Q: The target is the protein ApaG, with this sequence: MSALDNSIRVEVKTEYIEQQSSPEDEKYLFSYTITIINLGEQAAKLETRHWIITDANGKTSEVQGAGVVGETPTIPPNTAYQYTSGTVLDTPFGIMYGTYGMVSESGEHFNAIIKPFRLATPGLLH

The starting minibinder is: DNGAKPFEIKETIKGGRLILDAILESGKILTVSVPISEEEMKQNIIKTPAYREALMAVLKKVHDELIR

Predicted structure:
Amino acid sequence: MSALDNSIRVEVKTEYIEQQSSPEDEKYLFSYTITIINLGEQAAKLETRHWIITDANGKTSEVQGAGVVGETPTIPPNTAYQYTSGTVLDTPFGIMYGTYGMVSESGEHFNAIIKPFRLATPGLLH
Amino acid sequence: DNGAKPFEIKETIKGGRLILDAILESGKILTVSVPISEEEMKQNIIKTPAYREALMAVLKKVHDELIR
């Protein structure tokens, strides 16, 4: 495990958007806000994203593309980049994880790991 | 039917307005804009009333497009 692999921390905050979901049609809209924190000594450019999304029925969707939100941001040392995105799931919960493809200021390519996180409707007390 | 339907939200401030673009997997872009005050532009934009208004509006468009 290289120092670059440990230099980027990814934090996620999720929200279930009840007002724009349709549970009667089995459609659940979630937003998630990603904070990408550069704890390393070099600037790092985000070039690609790769997401795996698994719903409660075990159906898996894969997303791969250039950048995020139409950008390939460069994140200086000791700074963060934040953006919001979302997804519609067919179930009231699911799991997301993946990687960002990064390139350091010195030209070295590495992955920033996105640890699995849950998308879920608020818990039911029953 | 085809599993998750992800989208991205890009924010832009132009001419005293906050613009949110929801970028769908198809490439279709759904856009809203709202006025944003000079005071709001000086704050963390995500915490502003303008941002919340624009976010809820653009998510409604996402709903209408993807759930219809």
């Amino acid at each position: 495990m290289s120092a670059l692999d440990n230099s980027i921390r990814v934090e996620v905050k999720t929200e279930y958007i009840e007002q724009q979901s349709s549970p009667e049609d089995e459609k659940y809209l979630f937003s998630y806000t990603i904070t990408i924190i550069n704890l390393g000594e070099q600037a790092a450019k985000l070039e690609t994203r790769h997401w795996i999304i698994t719903d409660a029925n075990g159906k898996t969707s894969e997303v791969q593309g250039a950048g995020v939100v139409g950008e390939t941001p460069t994140i200086p040392p000791n700074t963060a980049y934040q953006y919001t995105s979302g997804t519609v799931l067919d179930t009231p919960f699911g799991i997301m994880y993946g990687t960002y493809g990064m390139v350091s200021e010195s030209g070295e390519h590495f992955n920033a790991i996105i640890k699995p996180f849950r998308l879920a409707t608020p818990g039911l007390l029953h | 039917d085809n599993g998750a339907k992800p989208f991205e939200i890009k924010e832009t401030i132009k001419g005293g307005r906050l613009i949110l673009d929801a970028i769908l997997e198809s490439g279709k872009i759904l856009t809203v804009s709202v006025p944003i005050s000079e005071e709001e532009m000086k704050q963390n934009i995500i915490k502003t009333p303008a941002y919340r208004e624009a976010l809820m509006a653009v998510l409604k468009k996402v709903h209408d497009e993807l759930i219809r």

All structures here, and all verdicts on whether binding rises, falls or holds, are computed rather than measured.

The first round makes Ala4Pro and Tyr51Ala in the binder. Loop residue Ala4 rests against target Ile53 and hydrogen-bonds through its backbone to target Ser61, while Tyr51, in helix 2, grazes target Thr84. Which way would predicted binding move?

A: Downward, most likely, with no reliable bound pose. Proline lacks a backbone NH and alanine removes the phenol ring, so either edit could be responsible. The starting design remains the incumbent.

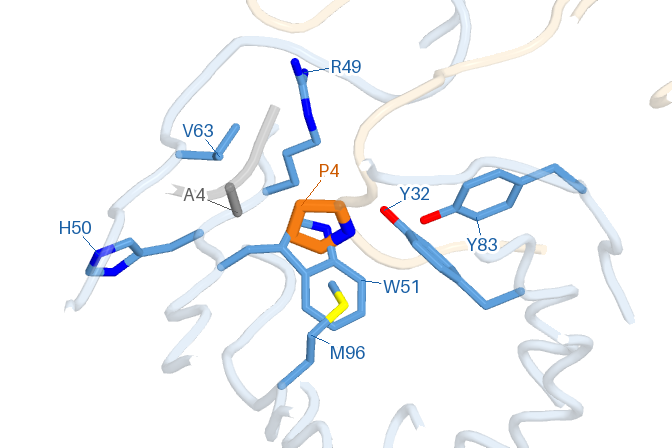
Ala4Pro overlaid on the earlier pose, with the old side chain gray, the new one orange, and target residues including Arg49, Trp51 and Val63 blue. The close-ups each come from a single predicted structure, whose polar contacts are dashed; the description keeps to bonds found in a majority of the models.

Q: Estimate the effect of Ala4Leu, beside target Ile53, with Arg52Tyr, which replaces helix 2's salt bridge to target Glu15.

A: The pair is predicted to impair binding severely, and no dependable pose emerges. Tyrosine cannot supply the positive charge, and leucine may crowd the loop.

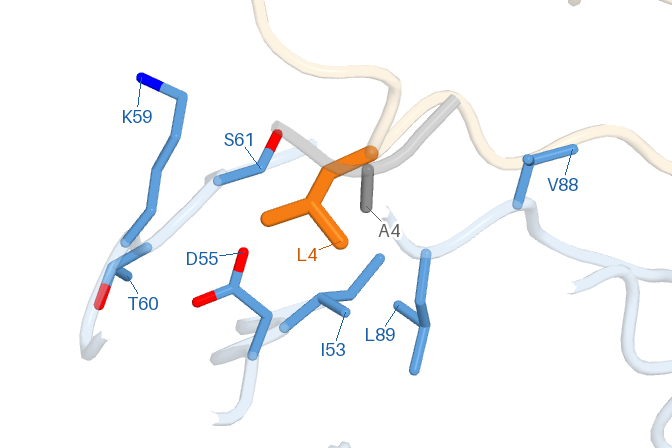
Ala4Leu with target Ile53, Ser61 and Val88.

Q: Any penalty from Phe7Leu and Lys10Gly, in strand 1? Phe7 lies against target Leu29, Gly86 and Thr87, pairing backbones with Gly86. Lys10 brushes target Val69 and Glu71.

A: Yes, a large predicted penalty, with no trustworthy pose. Leucine may cover the surface over target Gly86 less well than a flat ring, and glycine may loosen the binder's strand.

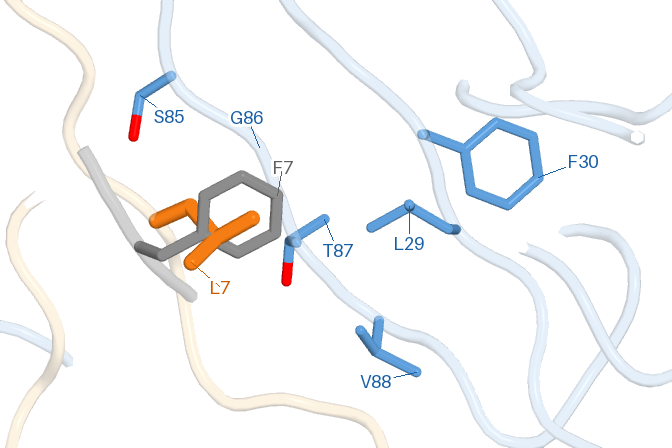
Phe7Leu with target Leu29, Gly86 and Thr87.

Q: Suppose the incumbent acquires Ala4Thr, next to target Ile53, and Ile9Pro. Ile9, in strand 1, touches target Thr84 and pairs with its backbone. Where does modelled binding go?

A: Sharply downward, most likely, and the binder's placement becomes uncertain. Proline probably disrupts the strand pairing, though threonine may contribute.

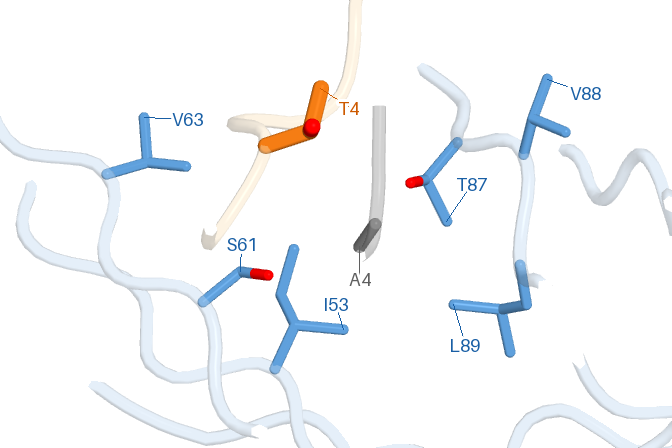
Ala4Thr overlaid on the earlier pose, with target Ile53, Ser61 and Val63.

Q: Are Asp1Tyr and Phe7Ser expected to improve, impair or maintain binding? Asp1, at the chain's tip, skims target Lys59, and Phe7 covers target Gly86 and Thr87.

A: They are predicted to impair it greatly, leaving no convincing pose. Small, polar serine seems a poor substitute for the ring, although the edits cannot be separated.

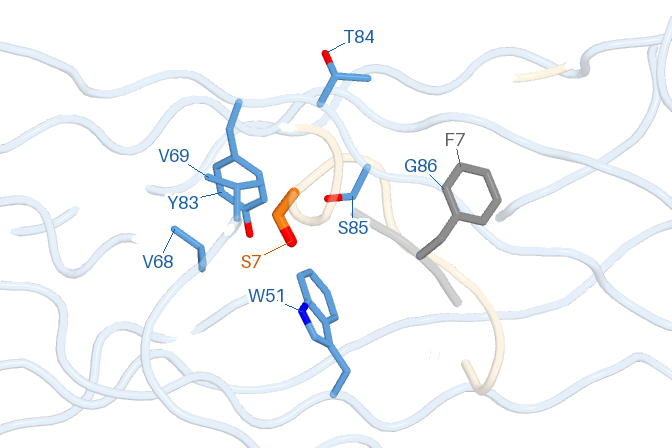
Phe7Ser overlaid on the earlier pose, with target Thr84, Ser85 and Gly86.

Q: Is there a cost to Val62Ile alone? Val62, in helix 2, meets target Leu29.

A: Yes, a heavy predicted cost, and no reliable pose. Isoleucine adds just one carbon, which suggests very little spare room here.

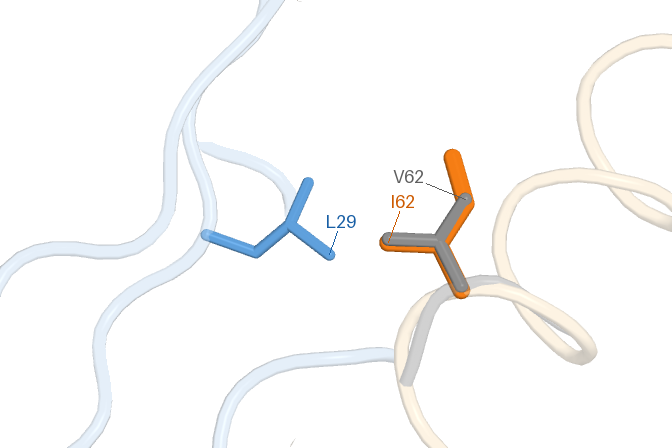
Val62Ile overlaid on the earlier pose, with target Leu29.

Q: Which direction is predicted with Asp1Ser and Ile46Leu? Asp1 just reaches target Lys59, and loop residue Ile46 leans on target Gln82.

A: Upward, most likely, and both edits carry forward. Ser1 still skims target Lys59, Leu46 reaches target Tyr83 as well as Gln82, and binder Lys10 settles against target Val69. Leucine's different branching may fit this strand better, though serine could share the credit.

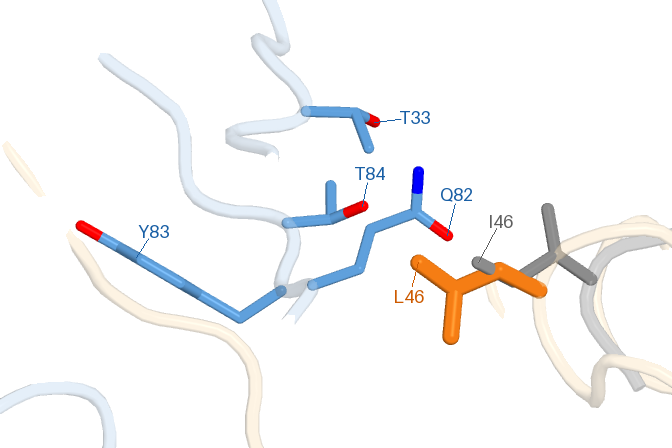
Ile46Leu with target Gln82 and Tyr83.

Q: What is your estimate for Tyr51Phe with Lys60Arg, both in helix 2? Tyr51 now hydrogen-bonds to target Thr84, and Lys60 lies against target Gln20.

A: Predicted binding suffers badly, with no dependable pose. The lost hydroxyl is a plausible cause, but this round does not isolate it.

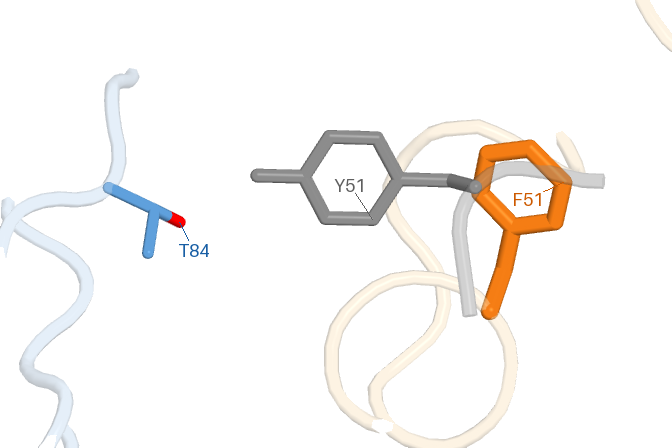
Tyr51Phe overlaid on the earlier pose, with target Thr84.

Q: Any penalty from Tyr51Phe by itself, at that same hydrogen bond to target Thr84?

A: Yes, a large one is predicted, again without a clear pose. Only the hydroxyl is removed, so it appears important, whether for that bond or for keeping this spot polar.

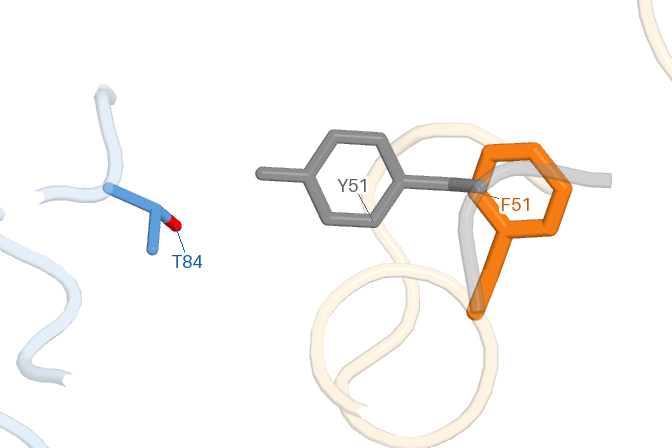
Tyr51Phe alone, overlaid on the earlier pose beside target Thr84.

Q: Where would Gly3Ser and Phe7Met take computed binding? Loop residue Gly3 lightly touches target Lys59, Ser61, Val88 and Asp90, while Phe7 sits over target Gly86.

A: Far downward, most likely, with the pose unresolved. Flexible methionine may not replace a rigid ring, and serine may restrict the loop.

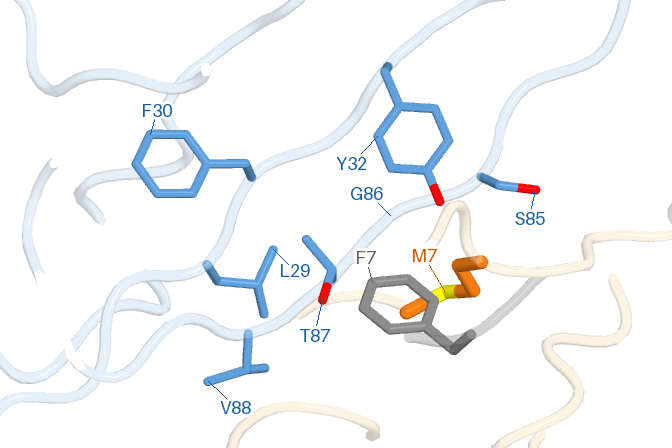
Phe7Met overlaid on the earlier pose, with target Leu29, Gly86 and Thr87.

Q: How do you expect Ala50Ser and Lys60Arg to fare? In helix 2, Ala50 has no lasting target contact, and Lys60 touches target Gln20.

A: They are predicted to improve binding, and both join the incumbent. Ser50 makes no steady contact and Arg60 still touches target Gln20, so the contacts do not explain the gain.

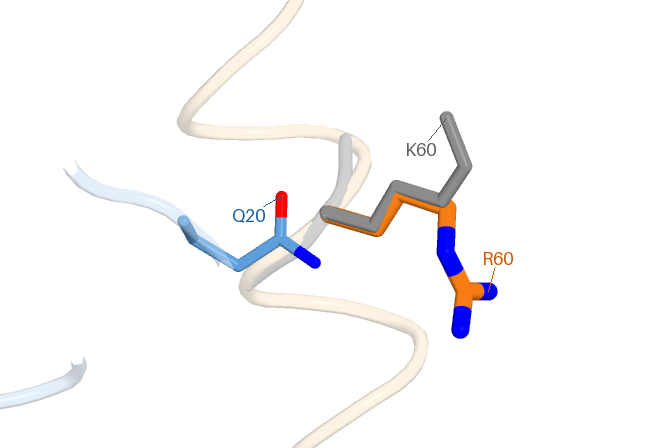
Lys60Arg with target Gln20.

Q: Do Ile9Leu and Leu66Tyr carry a penalty? Ile9 pairs with target Thr84, and Leu66, in helix 2, rests on target Val88.

A: Yes, a steep predicted one. Those contacts survive, Leu9 adds target Ser85, and binder Met56 and Leu59 reach target Ile17 and Gln20, respectively. However, binder Tyr51 loses its hydrogen bond and binder Ile67 leaves target Val88. The bulkier tyrosine may shift the helix, or leucine may suit the strand less than beta-branched isoleucine.

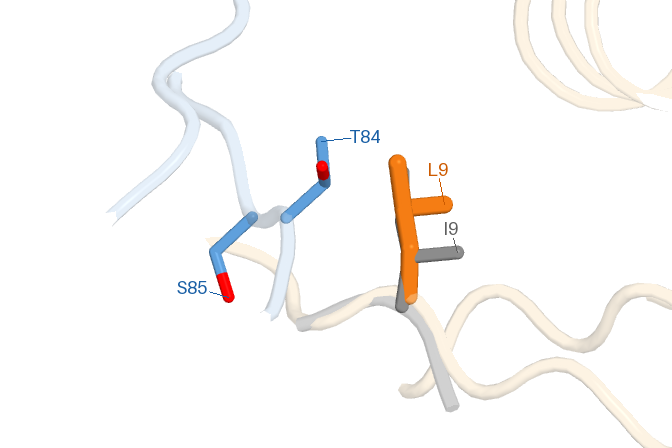
Ile9Leu with target Thr84 and Ser85.

Q: If the incumbent acquires Met41Gln, at a helix 1 position without steady target contact, which way is binding expected to move?

A: Strongly downward, most likely, with no trustworthy pose. Interface contacts offer no explanation, but methionine may support the binder's own fold in a way polar glutamine cannot.

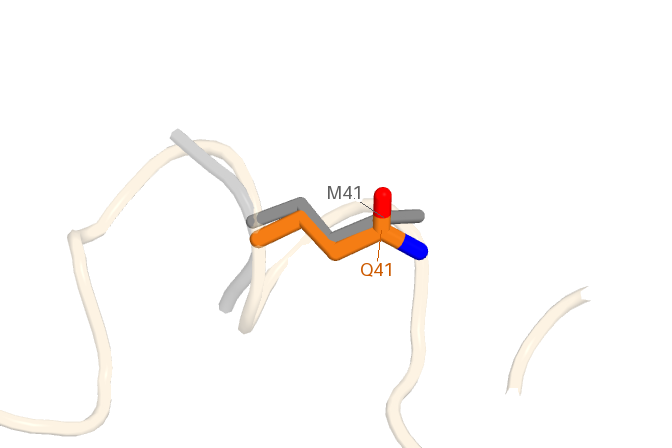
Met41Gln overlaid on the earlier pose, with no target residue close enough to draw.

Q: Estimate the effect of His63Tyr. His63, in helix 2, touches target Gln20 and hydrogen-bonds to target Ser22.

A: It is expected to impair binding severely, and the pose becomes uncertain. The larger rigid ring may not fit against this polar target loop.

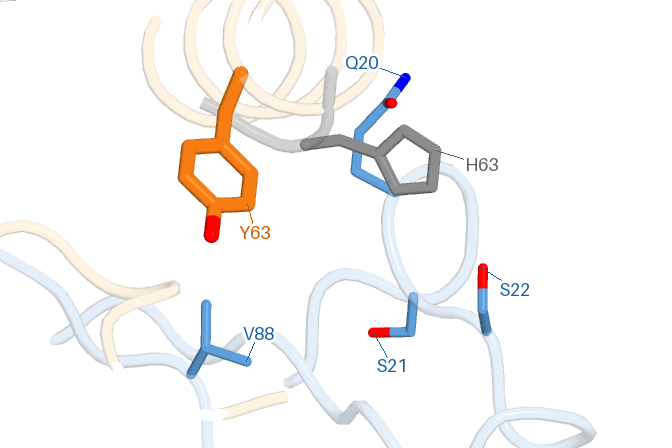
His63Tyr overlaid on the earlier pose, with target Gln20, Ser21 and Ser22.

Q: Any penalty from Ala4Met and Arg60Gln? Ala4 contacts target Ile53 and Ser61, and Arg60 contacts target Gln20.

A: Yes, a large predicted one. The binder adopts a different pose, where neither new residue keeps a target contact. Crowding at position 4 would fit the earlier rounds, but that position has never changed alone.

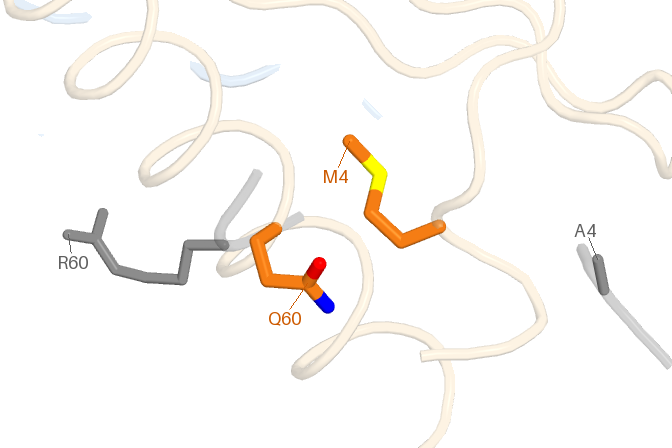
Ala4Met and Arg60Gln, with the old binder overlaid on the new pose and no target residue close enough to draw.

Q: Which direction is predicted for Lys47Ala, in a loop, and Glu53Lys, in helix 2? Neither old residue consistently touches the target.

A: Upward, most likely, and both are kept. Neither gains a contact. Binder Lys5 is no longer close to the like-charged target Lys27, while binder Tyr51 loses its bond to target Thr84, so that bond appears not to be indispensable. The effect may be indirect, through charge distribution or the fold.

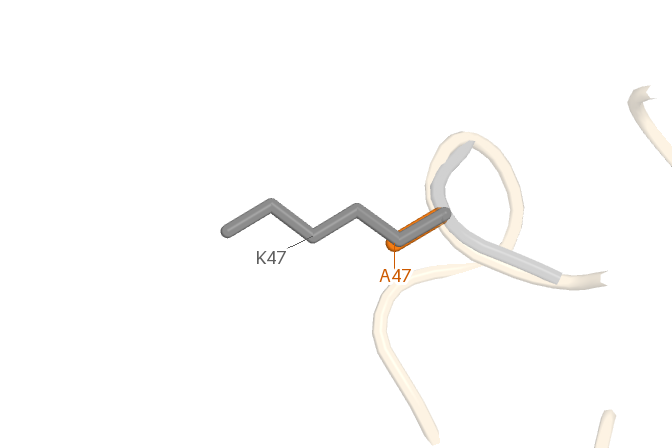
Lys47Ala, with no target residue close enough to draw.

Q: Is Glu11Ala expected to improve, impair or maintain binding? Glu11, in strand 1, grazes target Gln82.

A: It is predicted to improve binding, giving a new incumbent. Ala11 has no lasting contact, but binder Tyr51 regains its hydrogen bond, and binder Lys5 again approaches target Lys27. Shedding a negative charge may help against this acidic target.

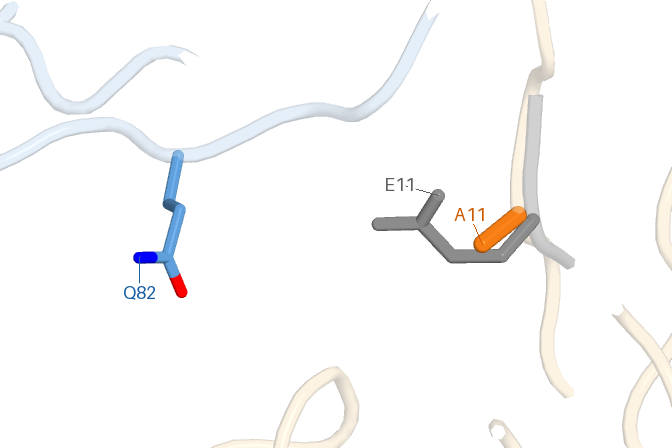
Glu11Ala with target Gln82.

Q: Any cost to Ser1Gln and His63Arg? Ser1 brushes target Lys27, Lys59 and Asp90. His63 now touches target Gln20 and hydrogen-bonds to its backbone.

A: None is predicted, and no bonus either, so the incumbent stays. Gln1 skims target Lys59, and Arg63 touches target Gln20 without the hydrogen bond. Binder Phe7 gains a backbone hydrogen bond to target Ser85 and binder Ile67 reaches target Leu29, perhaps compensating. Flexible arginine may adapt where tyrosine cannot.

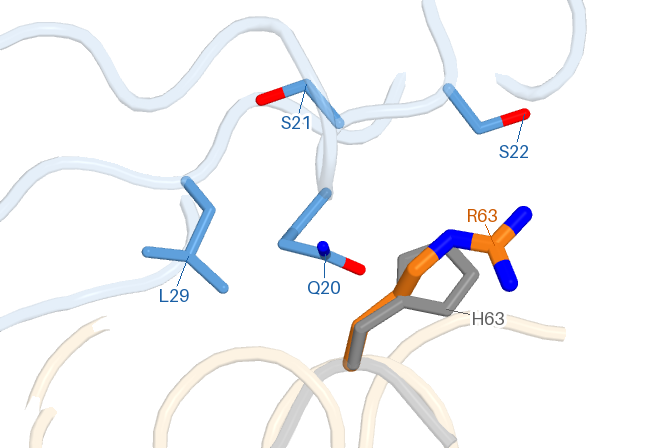
His63Arg with target Gln20, Ser21, Ser22 and Leu29.

Q: Where does predicted binding move with Ser1Glu and Phe7Leu? Ser1 brushes target Lys27, Lys59 and Asp90, and Phe7 covers target Gly86 and Thr87.

A: Far downward, most likely, without a reliable pose. Every variant lacking Phe7 fares badly, which points to the ring, although each carries a second edit.

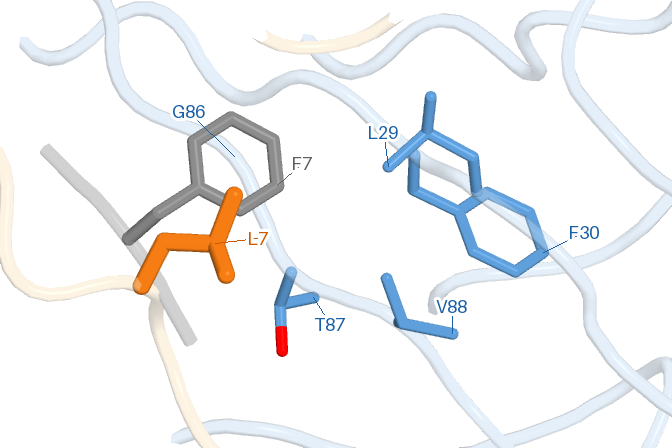
Phe7Leu with target Leu29, Gly86 and Thr87.

Q: Which design is best overall?

A: The incumbent carrying Asp1Ser, Glu11Ala, Ile46Leu, Lys47Ala, Ala50Ser, Glu53Lys and Lys60Arg. It is predicted to bind far better than the start, with a confidently modelled interface.

Its sequence is: SNGAKPFEIKATIKGGRLILDAILESGKILTVSVPISEEEMKQNILATPSYRKALMAVLRKVHDELIR

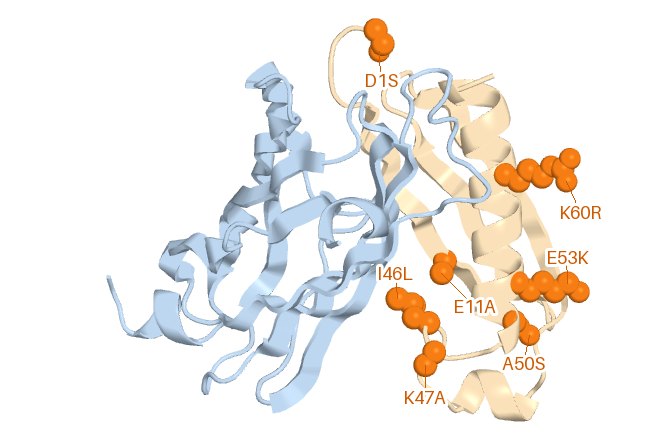
The whole final complex, with the target pale blue, the binder pale orange, and side chains that differ from the start as orange spheres.

Q: What does this target want from a binder?

A: The predictions favor a binder strand whose Lys5, Phe7 and Ile9 pair backbones with target Val88, Gly86 and Thr84. Paired edits suggest keeping a small residue at binder position 4, an aromatic ring at 7 and isoleucine at 9. Binder Pro6 against target Ile53 and Val63, and binder Glu8's salt bridge to target Arg49, persist but are untested.

In binder helix 2, the favored design has Tyr51's hydroxyl by target Thr84, a positive Arg52 opposite target Glu15, and compact valine at 62. Arginine at 60 and histidine or arginine at 63 suit target Gln20. The binder's hydrophobic Leu59, Leu66 and Ile67 cover target Ile17, Leu29 and Val88, while its loop residue Leu46 meets target Gln82 and Tyr83.

The predicted gains come from around the edges of this interface, and together they make the binder less negative. The predictions argue against proline at binder position 4 or 9, extra bulk at 62, tyrosine at 63 and possibly 66, and polar glutamine in place of Met41.